The target is UPF0102 protein DB32_004213 from Myxococcota, possibly a single domain of it: MLAMRTRAETGSEAEALVAAKLASQGFAILGRNVRVGRLELDVIARRGSMIVVCEVRARSSARIAEPVESIDRAKIARIRRATAQWLTTAGLGGVSVRFDAASVVFDQDPPRIEYYEEAF

The starting design is a 64-residue minibinder: MEWKEGDFKVRVKKREENGLPVYDIEIENPDGEVFPFPFEPESEERVKRIASLTVRIIREEENQ

Modelled complex:
Amino acid sequence: MLAMRTRAETGSEAEALVAAKLASQGFAILGRNVRVGRLELDVIARRGSMIVVCEVRARSSARIAEPVESIDRAKIARIRRATAQWLTTAGLGGVSVRFDAASVVFDQDPPRIEYYEEAF
Amino acid sequence: MEWKEGDFKVRVKKREENGLPVYDIEIENPDGEVFPFPFEPESEERVKRIASLTVRIIREEENQ
């Protein structure tokens, strides 16, 4: 029997699982739920000179719409702007940035991660 | 703490950073390769859950 989770716990677990997946691929996790102004960047990771900023969505069912539909153009602009600000504050120069998206589906055990490189 | 998930070994070590607990998770695959990552302060139960789910997801990807 699957343990019942709140929406907040599910979102936090989804981000942790995505961060762990990136770590298993050799990324150093620089932050989770990083607040920049009023926006939170879900997962920030680094491998060499590449920074990945990954937006994470938790889904309770595979029947729900595709993850791409959950990130509109206005939010993409805010994420890119927040990332630039974060890099300046962190003093990181000479890096490239890749913006990824991930969806974690909890309707199965273990959950399934749908990962999309360069999603925006 | 330590346990096994199949033929993977999972270790969770607790330390303090700025007066807050931080849990470091280390996952060792069957080849002895270790994948460490820090885990922000949460309950010990959540740390165990995330570590176990992570290993199970990795194992499924290896069966591809």

The site centres on a target helix running from A8 to Q25. Beside it lie the target's strand residues I29, R32 and I113, and loop residues including R5, D109, P110 and P111. The binder lays its fourth strand, bearing F35, F37 and F39, along that helix, while its own helix reaches both the target helix and the proline-bearing loop. Every structure and every effect on binding described here is predicted by computation, not measured. Each candidate carries swaps in the binder and is compared with the current lead, initially the starting design.

The first candidate, E42->L, is inferior by the score. E42 sits in the loop before the binder's helix and hydrogen bonds to the target's S12. Leucine cannot make that bond, which may be why the model no longer places the binder with confidence.

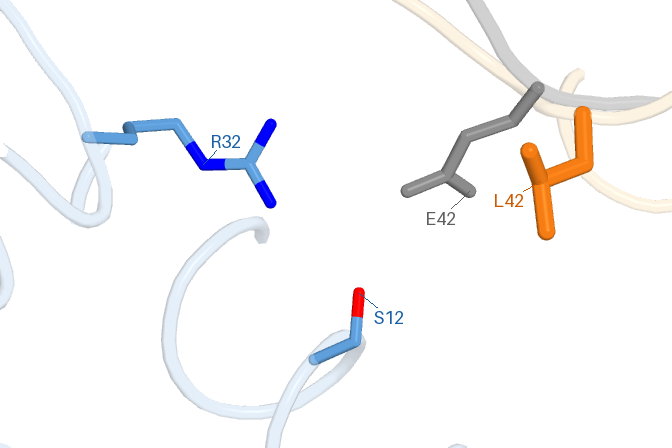
E42->L is overlaid on the earlier pose near the target's S12 and R32, with the old side chain gray, the new one orange and target residues blue. Throughout, dashed lines are the polar contacts of just the one model drawn; only those that persist from model to model count as bonds in the text.

With T54->N, the modelled interface deteriorates. T54, on the binder's helix, rests against the target's A20, and the variant has no reliable pose. A polar amide is probably a poor partner for alanine's methyl group.

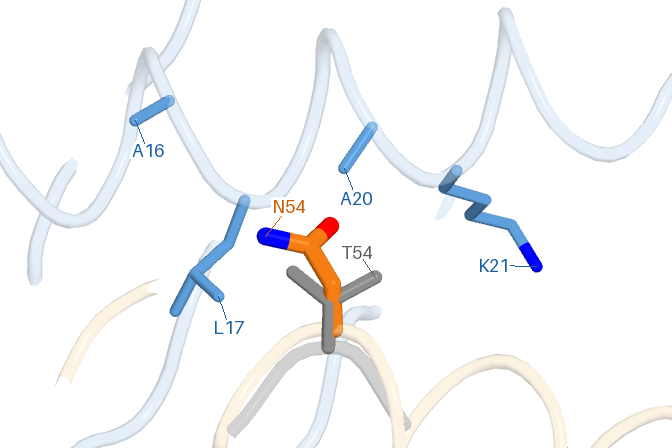
T54->N is overlaid on the earlier pose beside the target's A16, L17, A20 and K21.

Pairing R56->N with E60->Q gives a candidate inferior by the score. Both helix residues lean on the target's P110, and R56 also forms a salt bridge with its D109. The neutral amides leave the pose uncertain, but neither swap can be blamed individually.

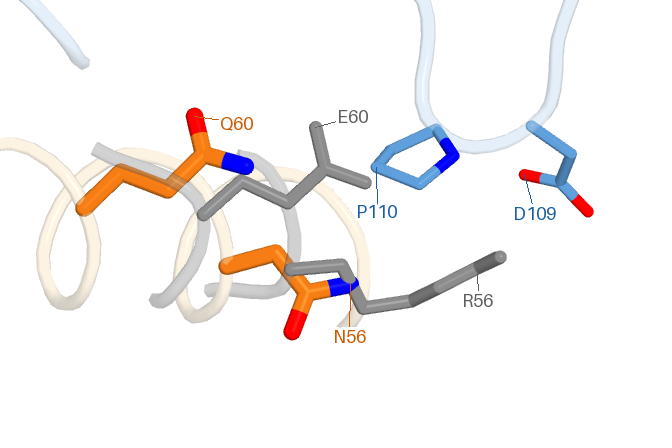
R56->N and E60->Q are shown with the target's D109 and P110.

Under E40->R, the modelled interface deteriorates. The binder's loop residue E40 only grazes the target's R32, yet the variant cannot be placed reliably. Putting one positive charge near another is a plausible cause.

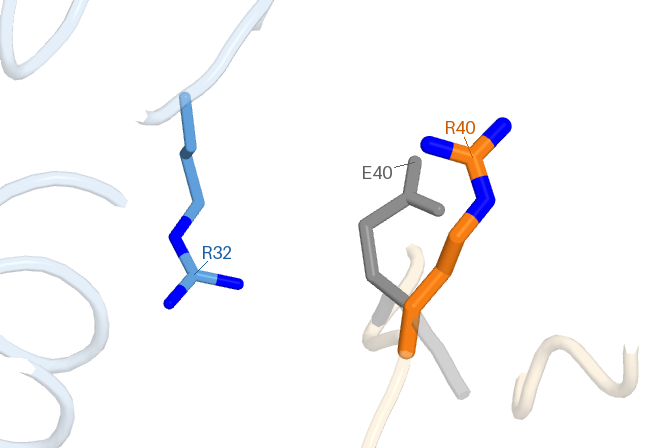
E40->R is overlaid on the earlier pose beside the target's R32.

R56->E is inferior by the score. The arginine paired with the target's D109 and lay against P110, whereas the glutamate variant has no dependable pose. An acid here would face another acid, so repulsion may contribute.

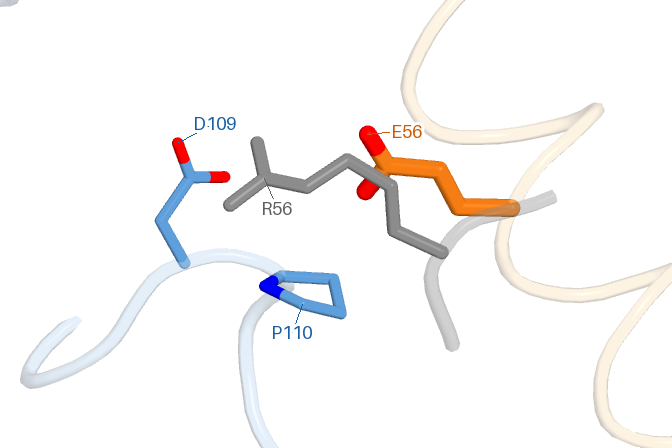
R56->E is shown with the target's D109 and P110.

The next candidate combines F35->Y and F37->Y, and the modelled interface deteriorates. On the binder's strand, F35 covers the target's S24, and F37 covers its A20 and A23. With both rings hydroxylated, the placement becomes uncertain. This alanine-rich surface may offer the hydroxyls too few partners, though either swap could be responsible.

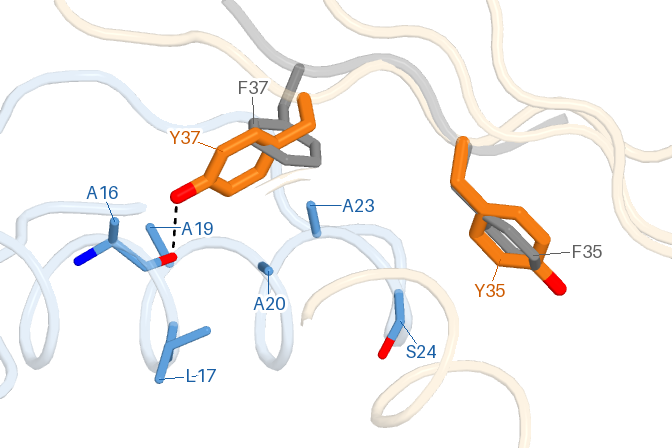
F35->Y and F37->Y are shown with the target's A16, L17, A19, A20, A23 and S24.

E60->D leaves the score essentially unchanged. The shorter acid only brushes the target's P110, which the glutamate lay against, while the binder's F39 gains contact with the target's R32. Close packing at position 60 seems dispensable. The starting design remains the current lead.

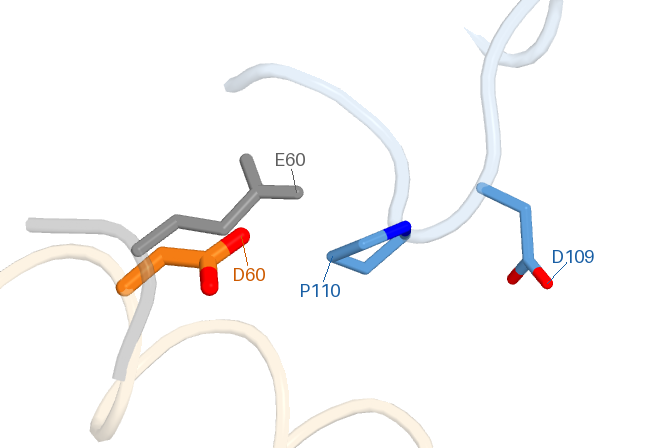
E60->D is shown with the target's D109 and P110.

With I50->V, the modelled interface improves greatly. I50, on the binder's helix, presses on the target's E13 and A16, while valine, one carbon smaller, keeps only E13. The gains appear elsewhere: the binder's P38 meets the target's I29, F39 reaches the target's E13, and E40 forms a salt bridge with the target's R32. Trimming the side chain probably lets the neighbouring strand and loop settle closer. This candidate becomes the current lead.

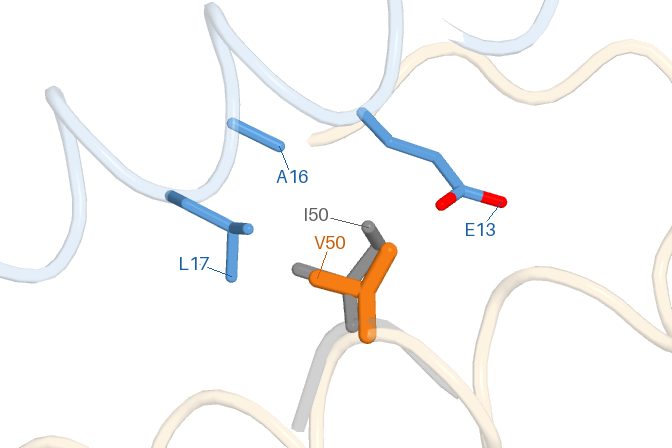
I50->V is shown with the target's E13, A16 and L17.

F39->L is far inferior by the score. In the current lead, this strand residue spreads its ring over the target's S12, E13 and A16. Leucine is also hydrophobic, but the variant lacks a trustworthy pose, suggesting that the broad, flat ring matters.

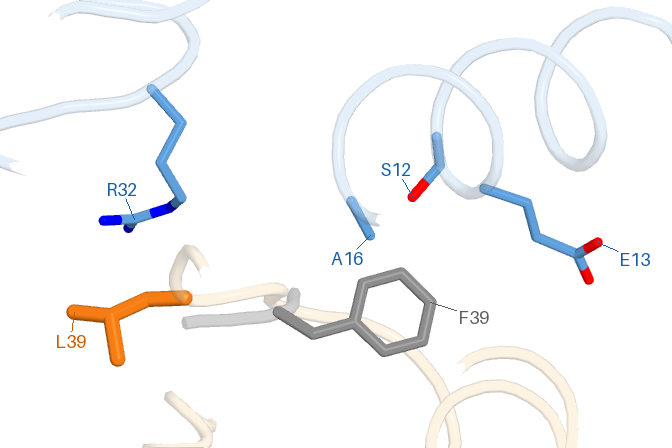
F39->L is overlaid on the earlier pose near the target's S12, E13, A16 and R32.

The candidate with P36->A is superior by the score. Both residues make only glancing contact with the target's A23 and I29, and the binder's I58 loses its contact with the target's S24, so the contacts do not explain the gain. Alanine restores a backbone NH and may suit a strand better than proline. The current lead now carries V50 and A36.

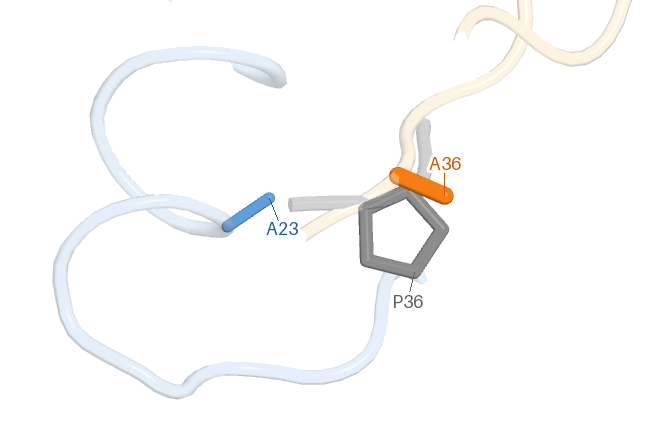
P36->A is shown with the target's A23.

With N29->A, the modelled interface deteriorates sharply, and the pose becomes unreliable. The binder's N29, on its third strand, has no consistent contact with the target, so the interface offers no explanation. Asparagine often supports turns through hydrogen bonds, and this one may help hold the binder's shape.

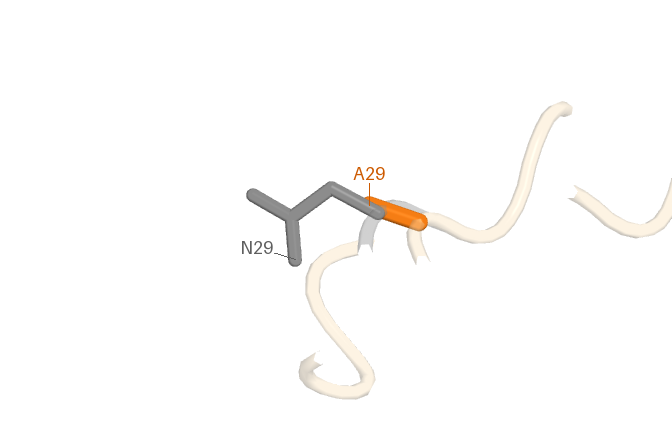
N29->A is shown, with no target residue close enough to be drawn.

L53->T is inferior by the score. From the binder's helix, L53 spans the target's L17, P110 and P111. Threonine keeps L17 and P111 but loses P110, and the binder's F39 loses the target's E13. A shorter, more polar side chain seems to fill this hydrophobic patch less well.

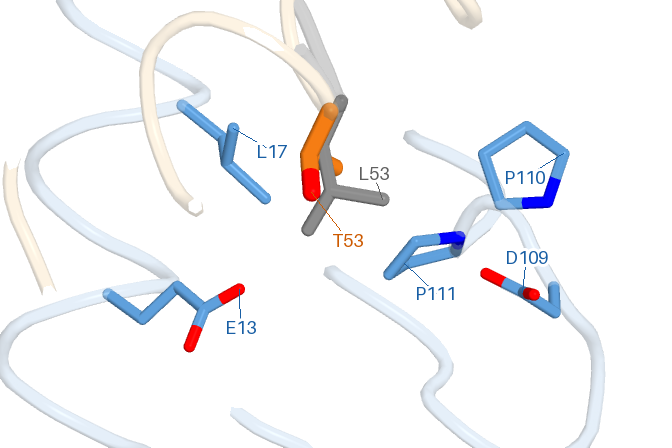
L53->T is shown with the target's E13, L17, D109, P110 and P111.

F39->L returns, now alongside A36, and the modelled interface deteriorates. Where the ring covered the target's S12, E13 and A16, leucine merely skims A16 and R32. The binder's V50 picks up the target's A16, and F37 shifts from the target's A19 to A23. The binder's E17 loses a salt bridge with the target's R32, while the binder's R15 moves away from that like charge. The rearrangement apparently cannot make up for the missing ring.

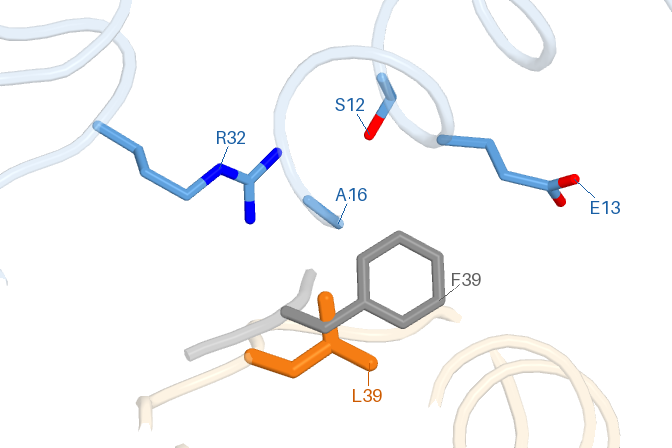
F39->L is shown with the target's S12, E13, A16 and R32.

V50->A is far inferior by the score. Valine rests on the target's E13, and the alanine variant has no convincing pose. Together with the isoleucine result, this suggests a narrow size preference: isoleucine crowds the space, while alanine leaves it underfilled.

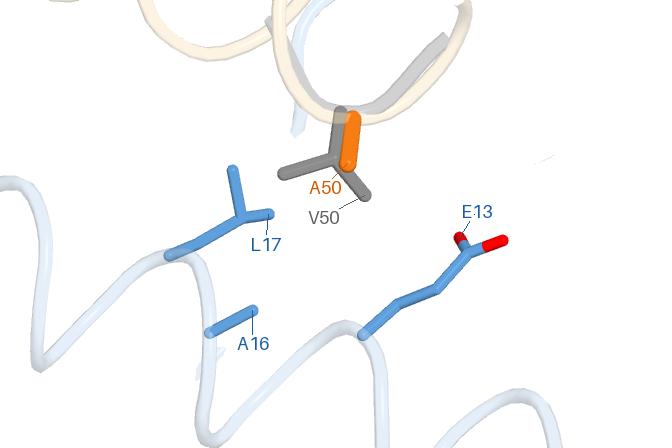
V50->A is overlaid on the earlier pose near the target's E13, A16 and L17.

Under L53->Q, the modelled interface deteriorates greatly. Leucine's fit against the target's L17, P110 and P111 gives way to an uncertain placement. Glutamine has the reach, but burying its amide among nonpolar side chains is probably costly.

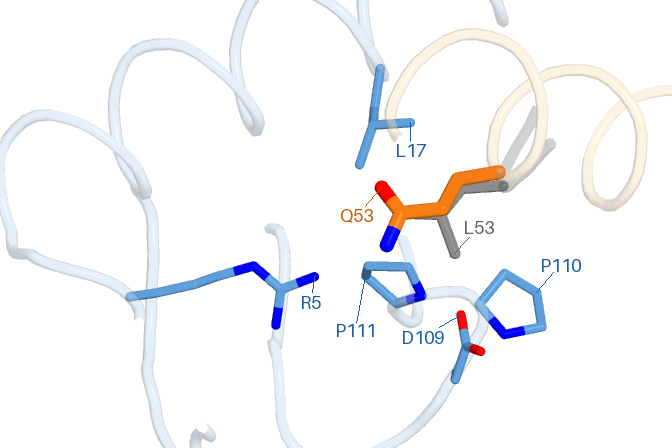
L53->Q is shown with the target's R5, L17, D109, P110 and P111.

L53->R is far inferior by the score, with no reliable pose. The target's acidic E13 and D109 are nearby, but leucine's actual partners are the target's L17 and prolines. As with threonine and glutamine, polarity seems ill-suited to this patch.

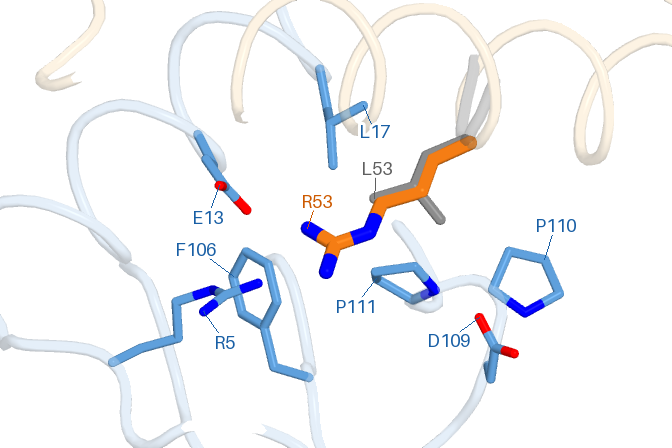
L53->R is overlaid on the earlier pose near the target's R5, E13, L17, F106, D109, P110 and P111.

With F39->S, the modelled interface deteriorates severely. Serine makes no lasting contact where the ring covered the target's S12, E13 and A16. The binder's F37 gains the target's A23 and I29, and L53 gains the target's E13, but the binder's R15, E17 and P38 all lose their hold on or proximity to the target's R32. The ring probably anchors this whole side of the interface.

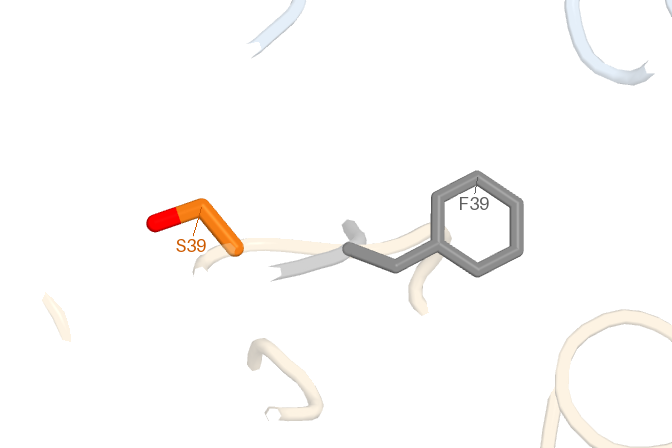
F39->S is shown with the old binder overlaid on the new pose, and no target residue is close enough to be drawn.

A candidate combining T54->A and R56->H is superior by the score. A54 only lightly touches the target's L17 and A20, where threonine rested on A20. H56 stays against the target's P110 but gives up the salt bridge with D109, which the binder's R49 takes over, leaving the target's E13. The binder's I57 moves from the target's P110 to K21, and E42 gains the target's A8 while easing a like-charge approach to E9. The helix may be seating itself differently, but neither swap can be credited alone. Both enter the current lead.

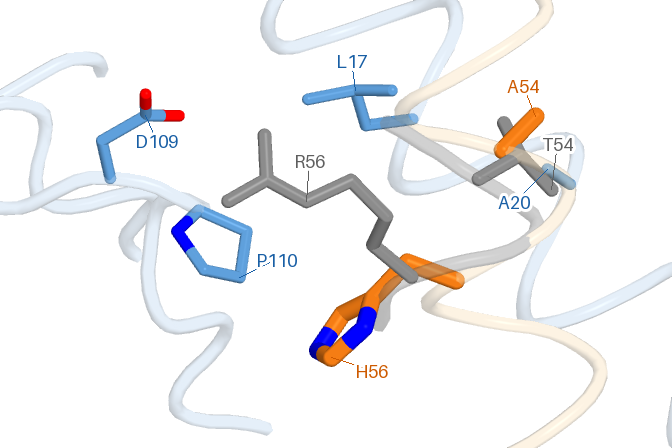
T54->A and R56->H are shown with the target's L17, A20, D109 and P110.

That candidate is the best overall. It carries P36->A, I50->V, T54->A and R56->H, is far superior to the start by the score, and has a confidently predicted interface.

Its sequence is: MEWKEGDFKVRVKKREENGLPVYDIEIENPDGEVFAFPFEPESEERVKRVASLAVHIIREEENQ

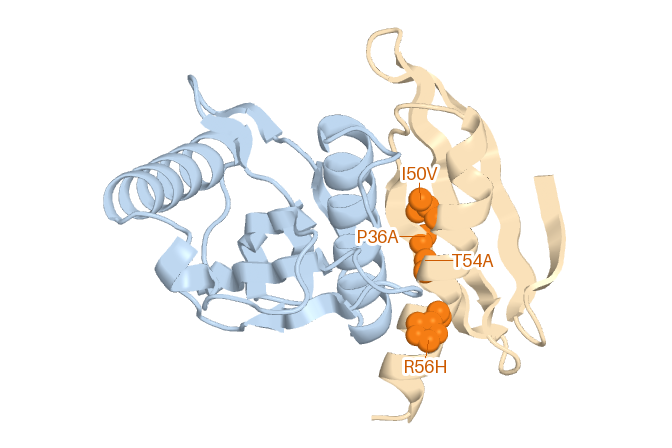
The final complex shows the target in pale blue and the binder in pale orange, with side chains that differ from the start as orange spheres.

Against this target, the predictions favor a binder that covers the helix with nonpolar side chains of the right size. Binder position 39 needs a broad ring over the target's S12, E13 and A16, with phenylalanine preferred to leucine or serine. The binder's F35 and F37 continue that cover toward the target's S24 and fare better than a pair of tyrosines. On the binder's helix, position 50 favors valine over both isoleucine and alanine, and position 53 favors leucine against the target's L17, P110 and P111. Alanine suits binder position 36, and alanine at 54 does well together with histidine at 56.

Around this core, the favored design pairs opposite charges: the binder's E17 and E40 with the target's R32, R46 with the target's E13, R49 with the target's D109, and E61 with the target's K21. Of these binder residues, only E40 is tested directly. The predictions argue against arginine at binder position 40, leucine at 42, polar residues at 53, asparagine at 54 and glutamate at 56. They also favor keeping the binder's N29, even though it makes no steady contact with the target.